The target is a DUF6504 domain-containing protein from Syntrophomonadaceae.

Target sequence: MSKLRHQTLQVSCNDQGSPSCLQKDQQTAQVEQVLDCWRDTGCWWEGESEKLFYRLSLDNGAVVEIYRDMEAHTWVLYKVYD

Starting nanobody, numbered sequentially along the chain: QVQLQESGGGLVQAGGSLRLSCAASGSTYTFFYMGWYRQAPGKQREFVAISPGGMTIYAGSVKGRFTISRDNAKNTVYLQMNSLEPEDTAVYYCNVDDNNGNYWGQGTQVTVSA

The two are predicted to dock like this:
């Protein structure tokens, strides 16, 4: 079961420029694999910002989607898969 | 204090090719994202191609004709533009993000004549 979230996230990138570590609150997870990366403009006619999405597998077995808000320059935890 | 230096624009006939370059300096971080946008007269700035990490994403209108590439050792992004059409005429802007800031170049003019 997936759960939609819109929570600020800290993301570190490796020396290849790819997300490698996610941190929220006191918890961290290492990225095992970037499963997908895509661009989404959303409801641009209503002023919604462009986003760069990643689907990631993590070392704890979870799969998540995060995005970089390309106007606010922040990372957001968007979805967690079970 | 990140500085971007764009080059490679100009005038070319339809069917021709150009290669744009954008060199970034002043950052101590690896850029997670480097890319290109364009703006034609009287139109909104539009997405062309981006390279987040080692991946590439293209606008549908340029896929198969344009190729983005990066040289991370030089903090430089390239756009090889083949099979140019008059509709590609625009100011092309370099955009980079080092996870601490997002930076835009001043733009380089590409003009494609029929």
């Amino acid at each position: 079961m997936s759960k939609l979230r819109h929570q600020t996230l800290q993301v570190s990138c490796n020396d290849q420029g790819s997300p490698s570590c996610l941190q929220k609150d006191q918890q961290t997870a290492q990225v095992e694999q970037v499963l997908d990366c895509w661009r989404d403009t959303g409801c641009w006619w209503e002023g919604e910002s462009e986003k760069l999405f990643y689907r990631l597998s993590l070392d704890n077995g979870a799969v998540v989607e995060i995005y970089r808000d390309m106007e606010a320059h922040t990372w957001v935890l968007y979805k967690v898969y079970d | 204090q990140v500085q971007l230096q764009e080059s490679g624009g100009g005038l070319v006939q339809a069917g021709g090719s150009l290669r744009l370059s954008c060199a970034a300096s002043g950052s101590t971080y690896t850029f997670f994202y480097m890319g290109w946008y364009r703006q034609a007269p009287g139109k909104q700035r539009e997405f062309v191609a981006i390279s987040p990490g080692g991946m590439t994403i293209y606008a549908g209108s340029v896929k198969g004709r344009f190729t983005i590439s990066r040289d991370n050792a030089k903090n430089t992004v390239y756009l090889q533009m083949n099979s140019l059409e008059p509709e590609d005429t625009a100011v092309y802007y370099c955009n980079v993000d080092d996870n601490n800031g997002n930076y835009w170049g001043q733009g380089t003019q590409v003009t494609v004549s029929a």

All structures and binding outcomes here come from prediction, and none has been measured in an experiment.

## Step 1: F31L/F32L

In the binder's CDR1, F31 grazes target G17, while F32 lies against target C13, L52, R68 and W75. One would expect the F31L/F32L variant to bind more tightly than the starting design, and it becomes the parent, on which further substitutions are made.

L31 still grazes G17, L32 keeps only R68 and W75, and binder N99 loses its hydrogen bond to R68. Fewer contacts do not explain a gain. Leucine may fit more comfortably at 32, but neither substitution is tested alone.

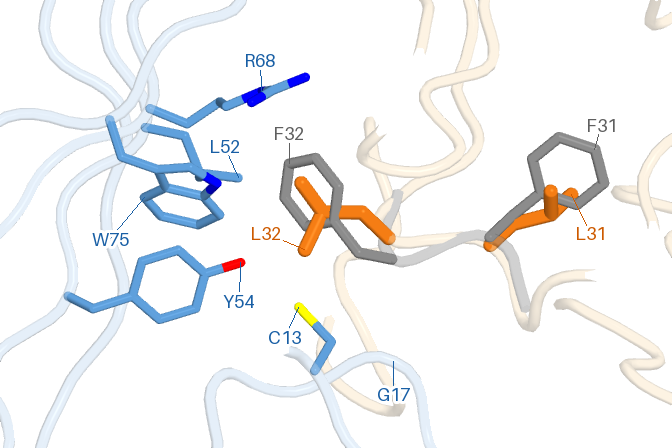
F31L/F32L near target G17, R68 and W75, with old side chains gray, new ones orange and target residues blue. Throughout, dashed lines are the polar contacts of just the one model drawn; the text follows the consensus of the predictions, so the two can differ.

## Step 2: I50L/N99S

I50 in CDR2 brushes target L52 and M70, and N99 in CDR3 hydrogen-bonds to target W75 and the V11 backbone. After I50L/N99S, the binder is predicted to lose affinity relative to the parent, which stays.

Binder L50 settles against target L52, but S99 makes neither hydrogen bond and only skims R68. Serine may be too short to reach those partners, though I50L could share the blame.

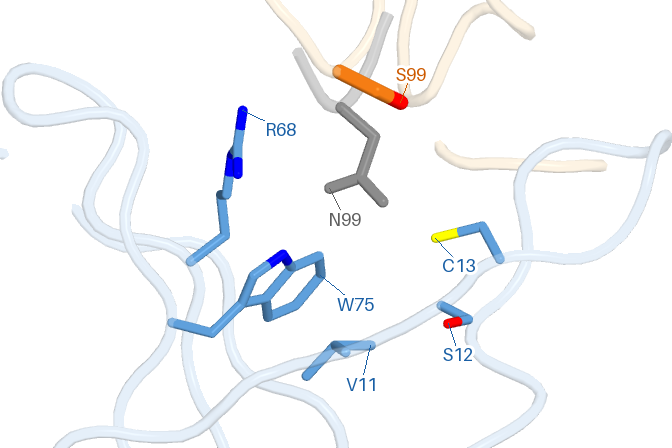
N99S beside target V11, R68 and W75.

## Step 3: L32Y

Binder L32 rests on target R68 and W75. With L32Y included, the binder is expected to underperform the parent by a wide margin, so leucine stays.

Y32 keeps both contacts and adds target C13 and G17. As in step 1, the aromatic ring touches more yet fares worse, suggesting that the site is cramped. Burying a hydroxyl may add to the cost.

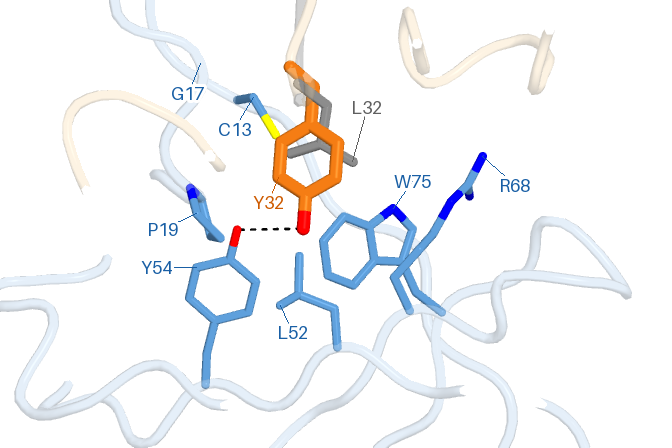
L32Y among target C13, G17, R68 and W75.

## Step 4: Y33L/G53S

Y33 in CDR1 covers target L52 and M70, and G53 in CDR2 lightly meets the target's Q16–S18 loop. One would expect Y33L/G53S to bind more weakly than the parent, and the pair is dropped.

L33 retains only M70. S53 leans on S18 and hydrogen-bonds to the G17 and S18 backbone. The lost hydrophobic coverage may outweigh these bonds, or serine may strain a turn that suits glycine.

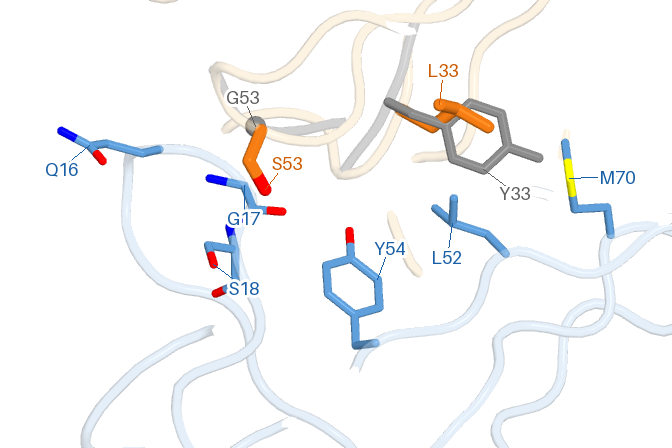
Y33L/G53S with target Q16–S18, L52 and M70.

## Step 5: I57M

I57 in CDR2 sits against target C37 and W38. After I57M, predicted affinity is about level with the parent's, and isoleucine is retained.

M57 holds both contacts and also reaches target L52. Either aliphatic side chain seems adequate on this strand, with no evident benefit from the extra reach.

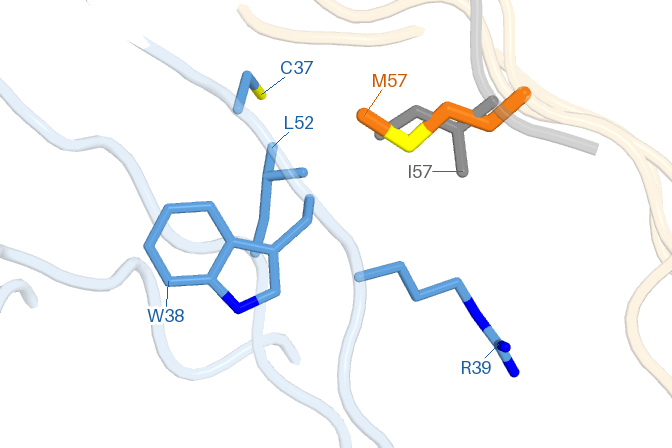
I57M next to target C37, W38 and L52.

## Step 6: Y33W/I57A

Binder Y33 contacts target L52 and M70, and binder I57 contacts target C37 and W38. With Y33W/I57A, the binder is expected to fall far short of the parent, which is kept.

The variant cannot be placed reliably, so its contacts are unknown. Tryptophan could crowd one hydrophobic patch, while alanine could leave the other uncovered.

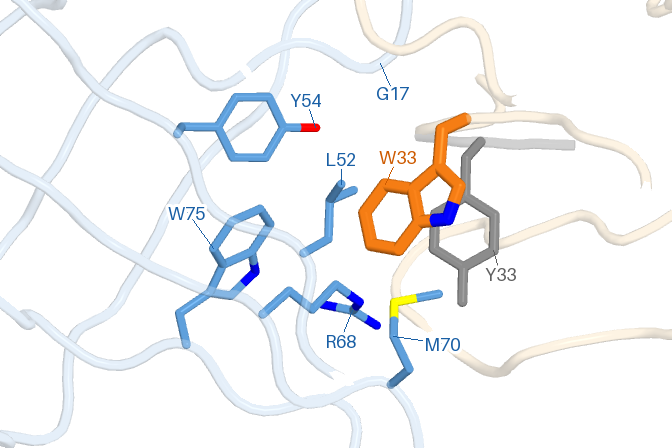
Y33W near target L52, Y54 and M70.

## Step 7: I50V

Binder I50 has only marginal contact with target L52 and M70. One would expect the I50V variant to bind about as tightly as the parent, and it is not adopted.

V50 makes no consistent contact with the target, which suggests that isoleucine's extra carbon contributes little.

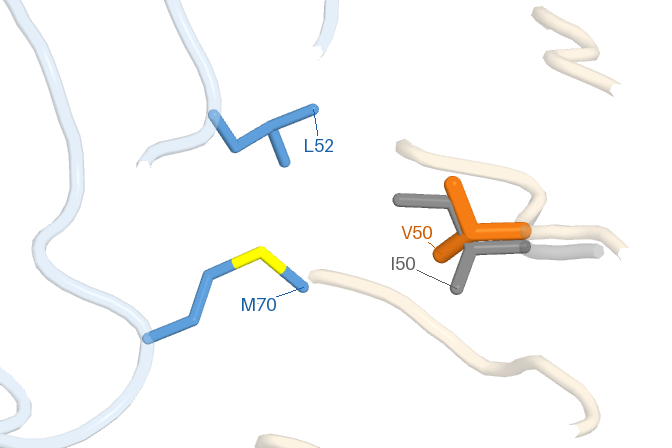
I50V opposite target L52 and M70.

## Step 8: I50F/G53S

Binder I50 lies at the edge of target L52 and M70, and binder G53 skirts target Q16–S18. After I50F/G53S, the binder shows a large predicted loss of affinity, leaving the parent in place.

No dependable binding mode emerges. Phenylalanine may be too bulky at 50, but G53S now appears in two unfavorable pairs and is also suspect.

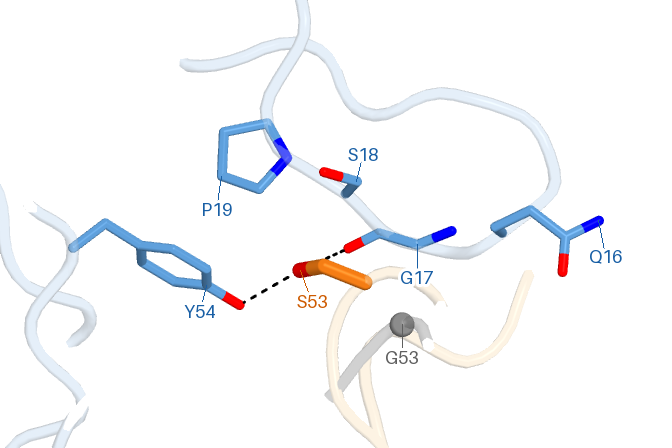
G53S alongside target Q16, G17 and S18.

## Step 9: L31M/N99L

Binder L31 grazes target G17, and binder N99 hydrogen-bonds to target W75 and the V11 backbone. With L31M/N99L, the binder should track the parent closely in predicted affinity, and neither substitution is carried forward.

M31 remains peripheral, while L99 trades the hydrogen bonds for nonpolar contact with target C13 and W75. Together with step 2, this suggests that position 99 needs enough length to engage the target, by either kind of chemistry.

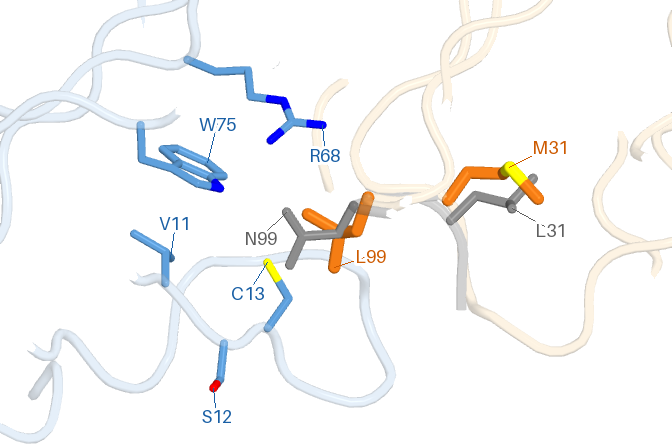
L31M/N99L, with target V11, C13 and W75.

## Step 10: N102S

N102 in CDR3 rests against target H73. One would expect the N102S variant to bind more tightly than the parent, and it becomes the new parent.

S102 forms a hydrogen bond to H73. The shorter side chain probably puts its hydroxyl at a suitable distance from the imidazole, and here the gain belongs to a single substitution.

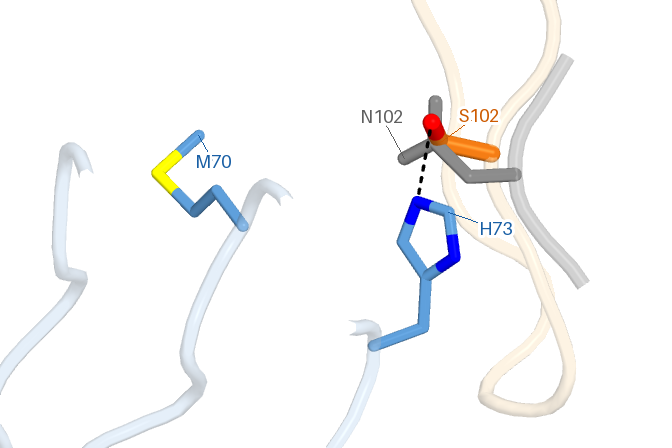
N102S beside target M70 and H73.

## Step 11: Y33P/S102P

Binder Y33 spans target L52 and M70, and binder S102 hydrogen-bonds to target H73. After Y33P/S102P, affinity is predicted to drop far below the parent's, so both are discarded.

The modelled complex is too uncertain to read. Proline supplies neither the aromatic surface nor the hydroxyl, and it may distort either loop.

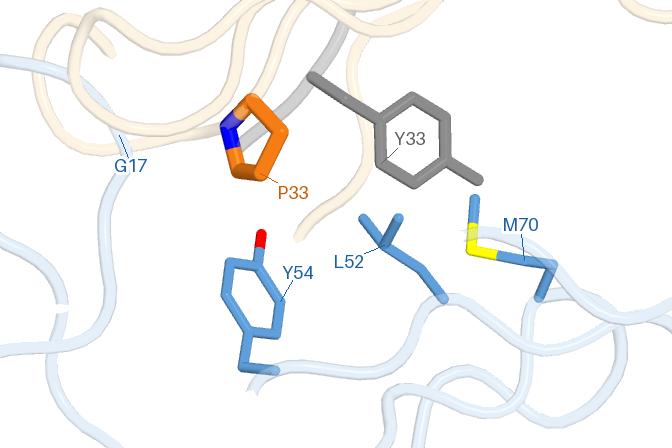
Y33P near target L52, Y54 and M70.

## Step 12: N100V

N100 in CDR3 makes glancing contact with target R68 and H73. With N100V included, the binder is expected to roughly match the parent, which remains unchanged.

V100 meets the same residues just as lightly. The position is probably too peripheral for its polarity to matter much.

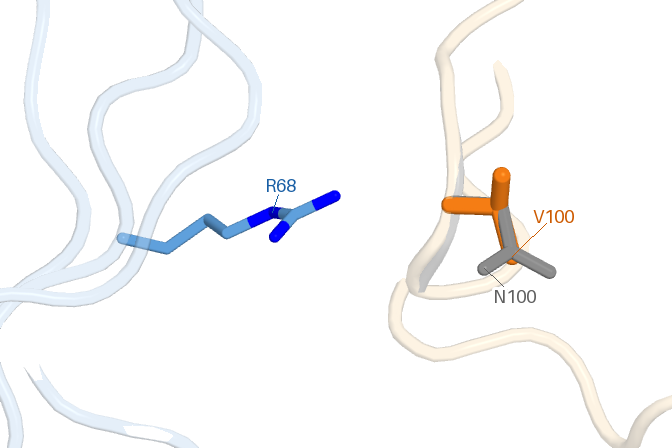
N100V near target R68.

## Step 13: L32S/I57Y

Binder L32 lies on target R68 and W75, and binder I57 on target C37 and W38. One would expect L32S/I57Y to bind much more weakly than the parent, and the pair is set aside.

The prediction gives no trustworthy arrangement. Serine may leave W75 without a hydrophobic partner, and a rigid tyrosine may not fit where flexible methionine does.

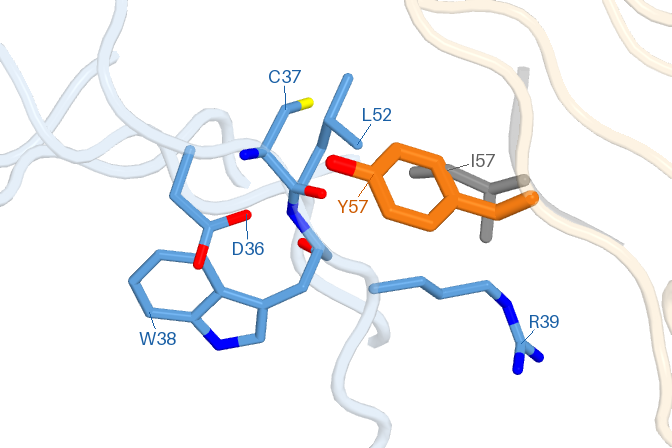
I57Y, with the variant overlaid on the parent's pose, near target C37, W38 and R39.

## Step 14: P52G

P52 in CDR2 nestles against target C37 and L52. After P52G, the binder suffers a large predicted loss of affinity, so proline stays.

This substitution alone leaves the docking uncertain. Glycine removes a nonpolar ring and frees the backbone, so proline likely provides both contact and loop shape.

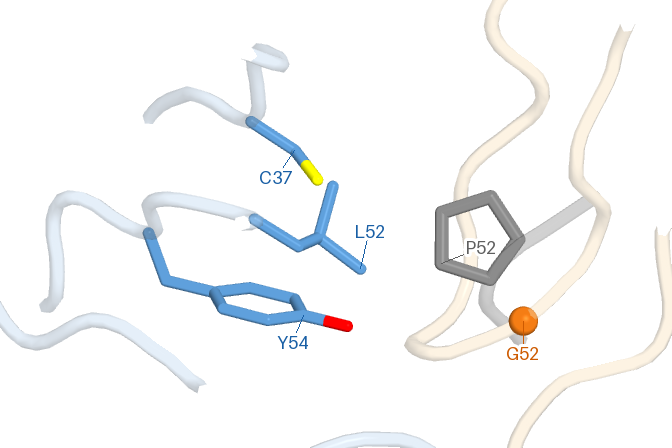
Binder substitution P52G beside target C37, L52 and Y54.

## Step 15: G53R/G101F

Binder G53 skims target Q16–S18, and G101 in CDR3 skims target R68 and H73. With G53R/G101F, the binder is expected to trail the parent by a long way, and the parent stands.

No reliable complex is obtained. Either large side chain might collide with the target or disturb a turn, and their effects cannot be separated.

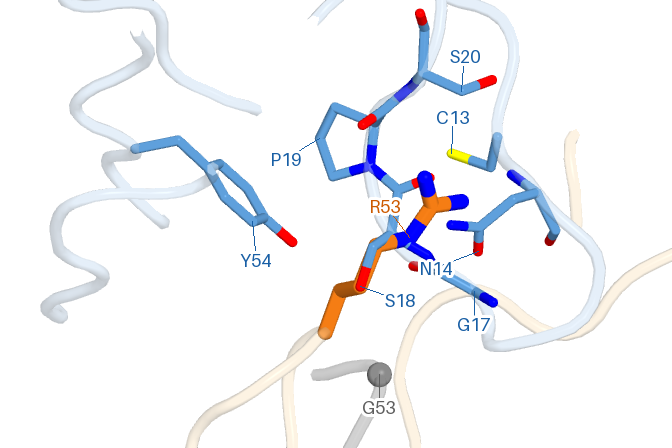
G53R, with the variant overlaid on the parent's pose, by target G17, S18 and P19.

## Step 16: Y29H/G101S

Y29 in CDR1 has no persistent target contact, while binder G101 brushes target R68 and H73. One would expect Y29H/G101S to bind more tightly than the parent, and both are carried forward.

H29 likewise makes no lasting contact, and S101 brushes the same two residues, so the contacts do not account for the gain. An effect on loop conformation is possible, from either substitution.

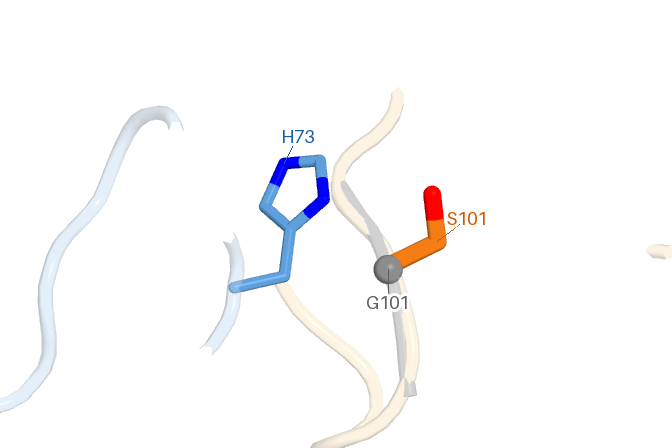
G101S near target H73.

## What the predictions favor

The best design overall carries Y29H/F31L/F32L/G101S/N102S. It is predicted to bind far better than the starting nanobody, with a confidently modelled interface.

Final sequence: QVQLQESGGGLVQAGGSLRLSCAASGSTHTLLYMGWYRQAPGKQREFVAISPGGMTIYAGSVKGRFTISRDNAKNTVYLQMNSLEPEDTAVYYCNVDDNNSSYWGQGTQVTVSA

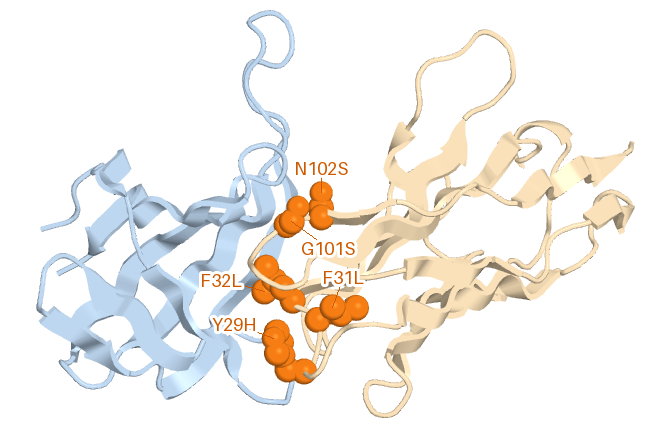
The final complex, with the target pale blue, the binder pale orange and side chains that differ from the start as orange spheres.

The predictions favor closely fitted hydrophobic contacts on the target's strands. Binder position 32 does best with leucine against target R68 and W75. Binder P52 is worth keeping against target C37 and L52, and position 57 accepts isoleucine or methionine over target C37 and W38. Binder Y33, on target L52 and M70, and G53 are best left alone, although their replacements all come in pairs.

Among the polar contacts, serine is favored at binder position 102, bonded to target H73. Position 99 appears to accept asparagine or leucine beside target W75. Several contacts are never varied, so their importance is untested: binder D97 forms a salt bridge with target R68, binder T30 and framework Y37 hydrogen-bond to the target's D15 backbone and E50 respectively, and binder F47 and M55 cover target R39 and V34/C37 respectively.

Binder positions 31 and 100 appear tolerant, and 50 accepts valine. The clearest substitutions to avoid are L32Y and P52G. Pairs that put bulkier residues at 33, 50, 53, 57 or 101, or prolines at 33 and 102, also warrant caution, with flexible I57M and small G101S showing that modest growth can be accommodated. On this surface, added contacts alone are a poor guide to predicted affinity.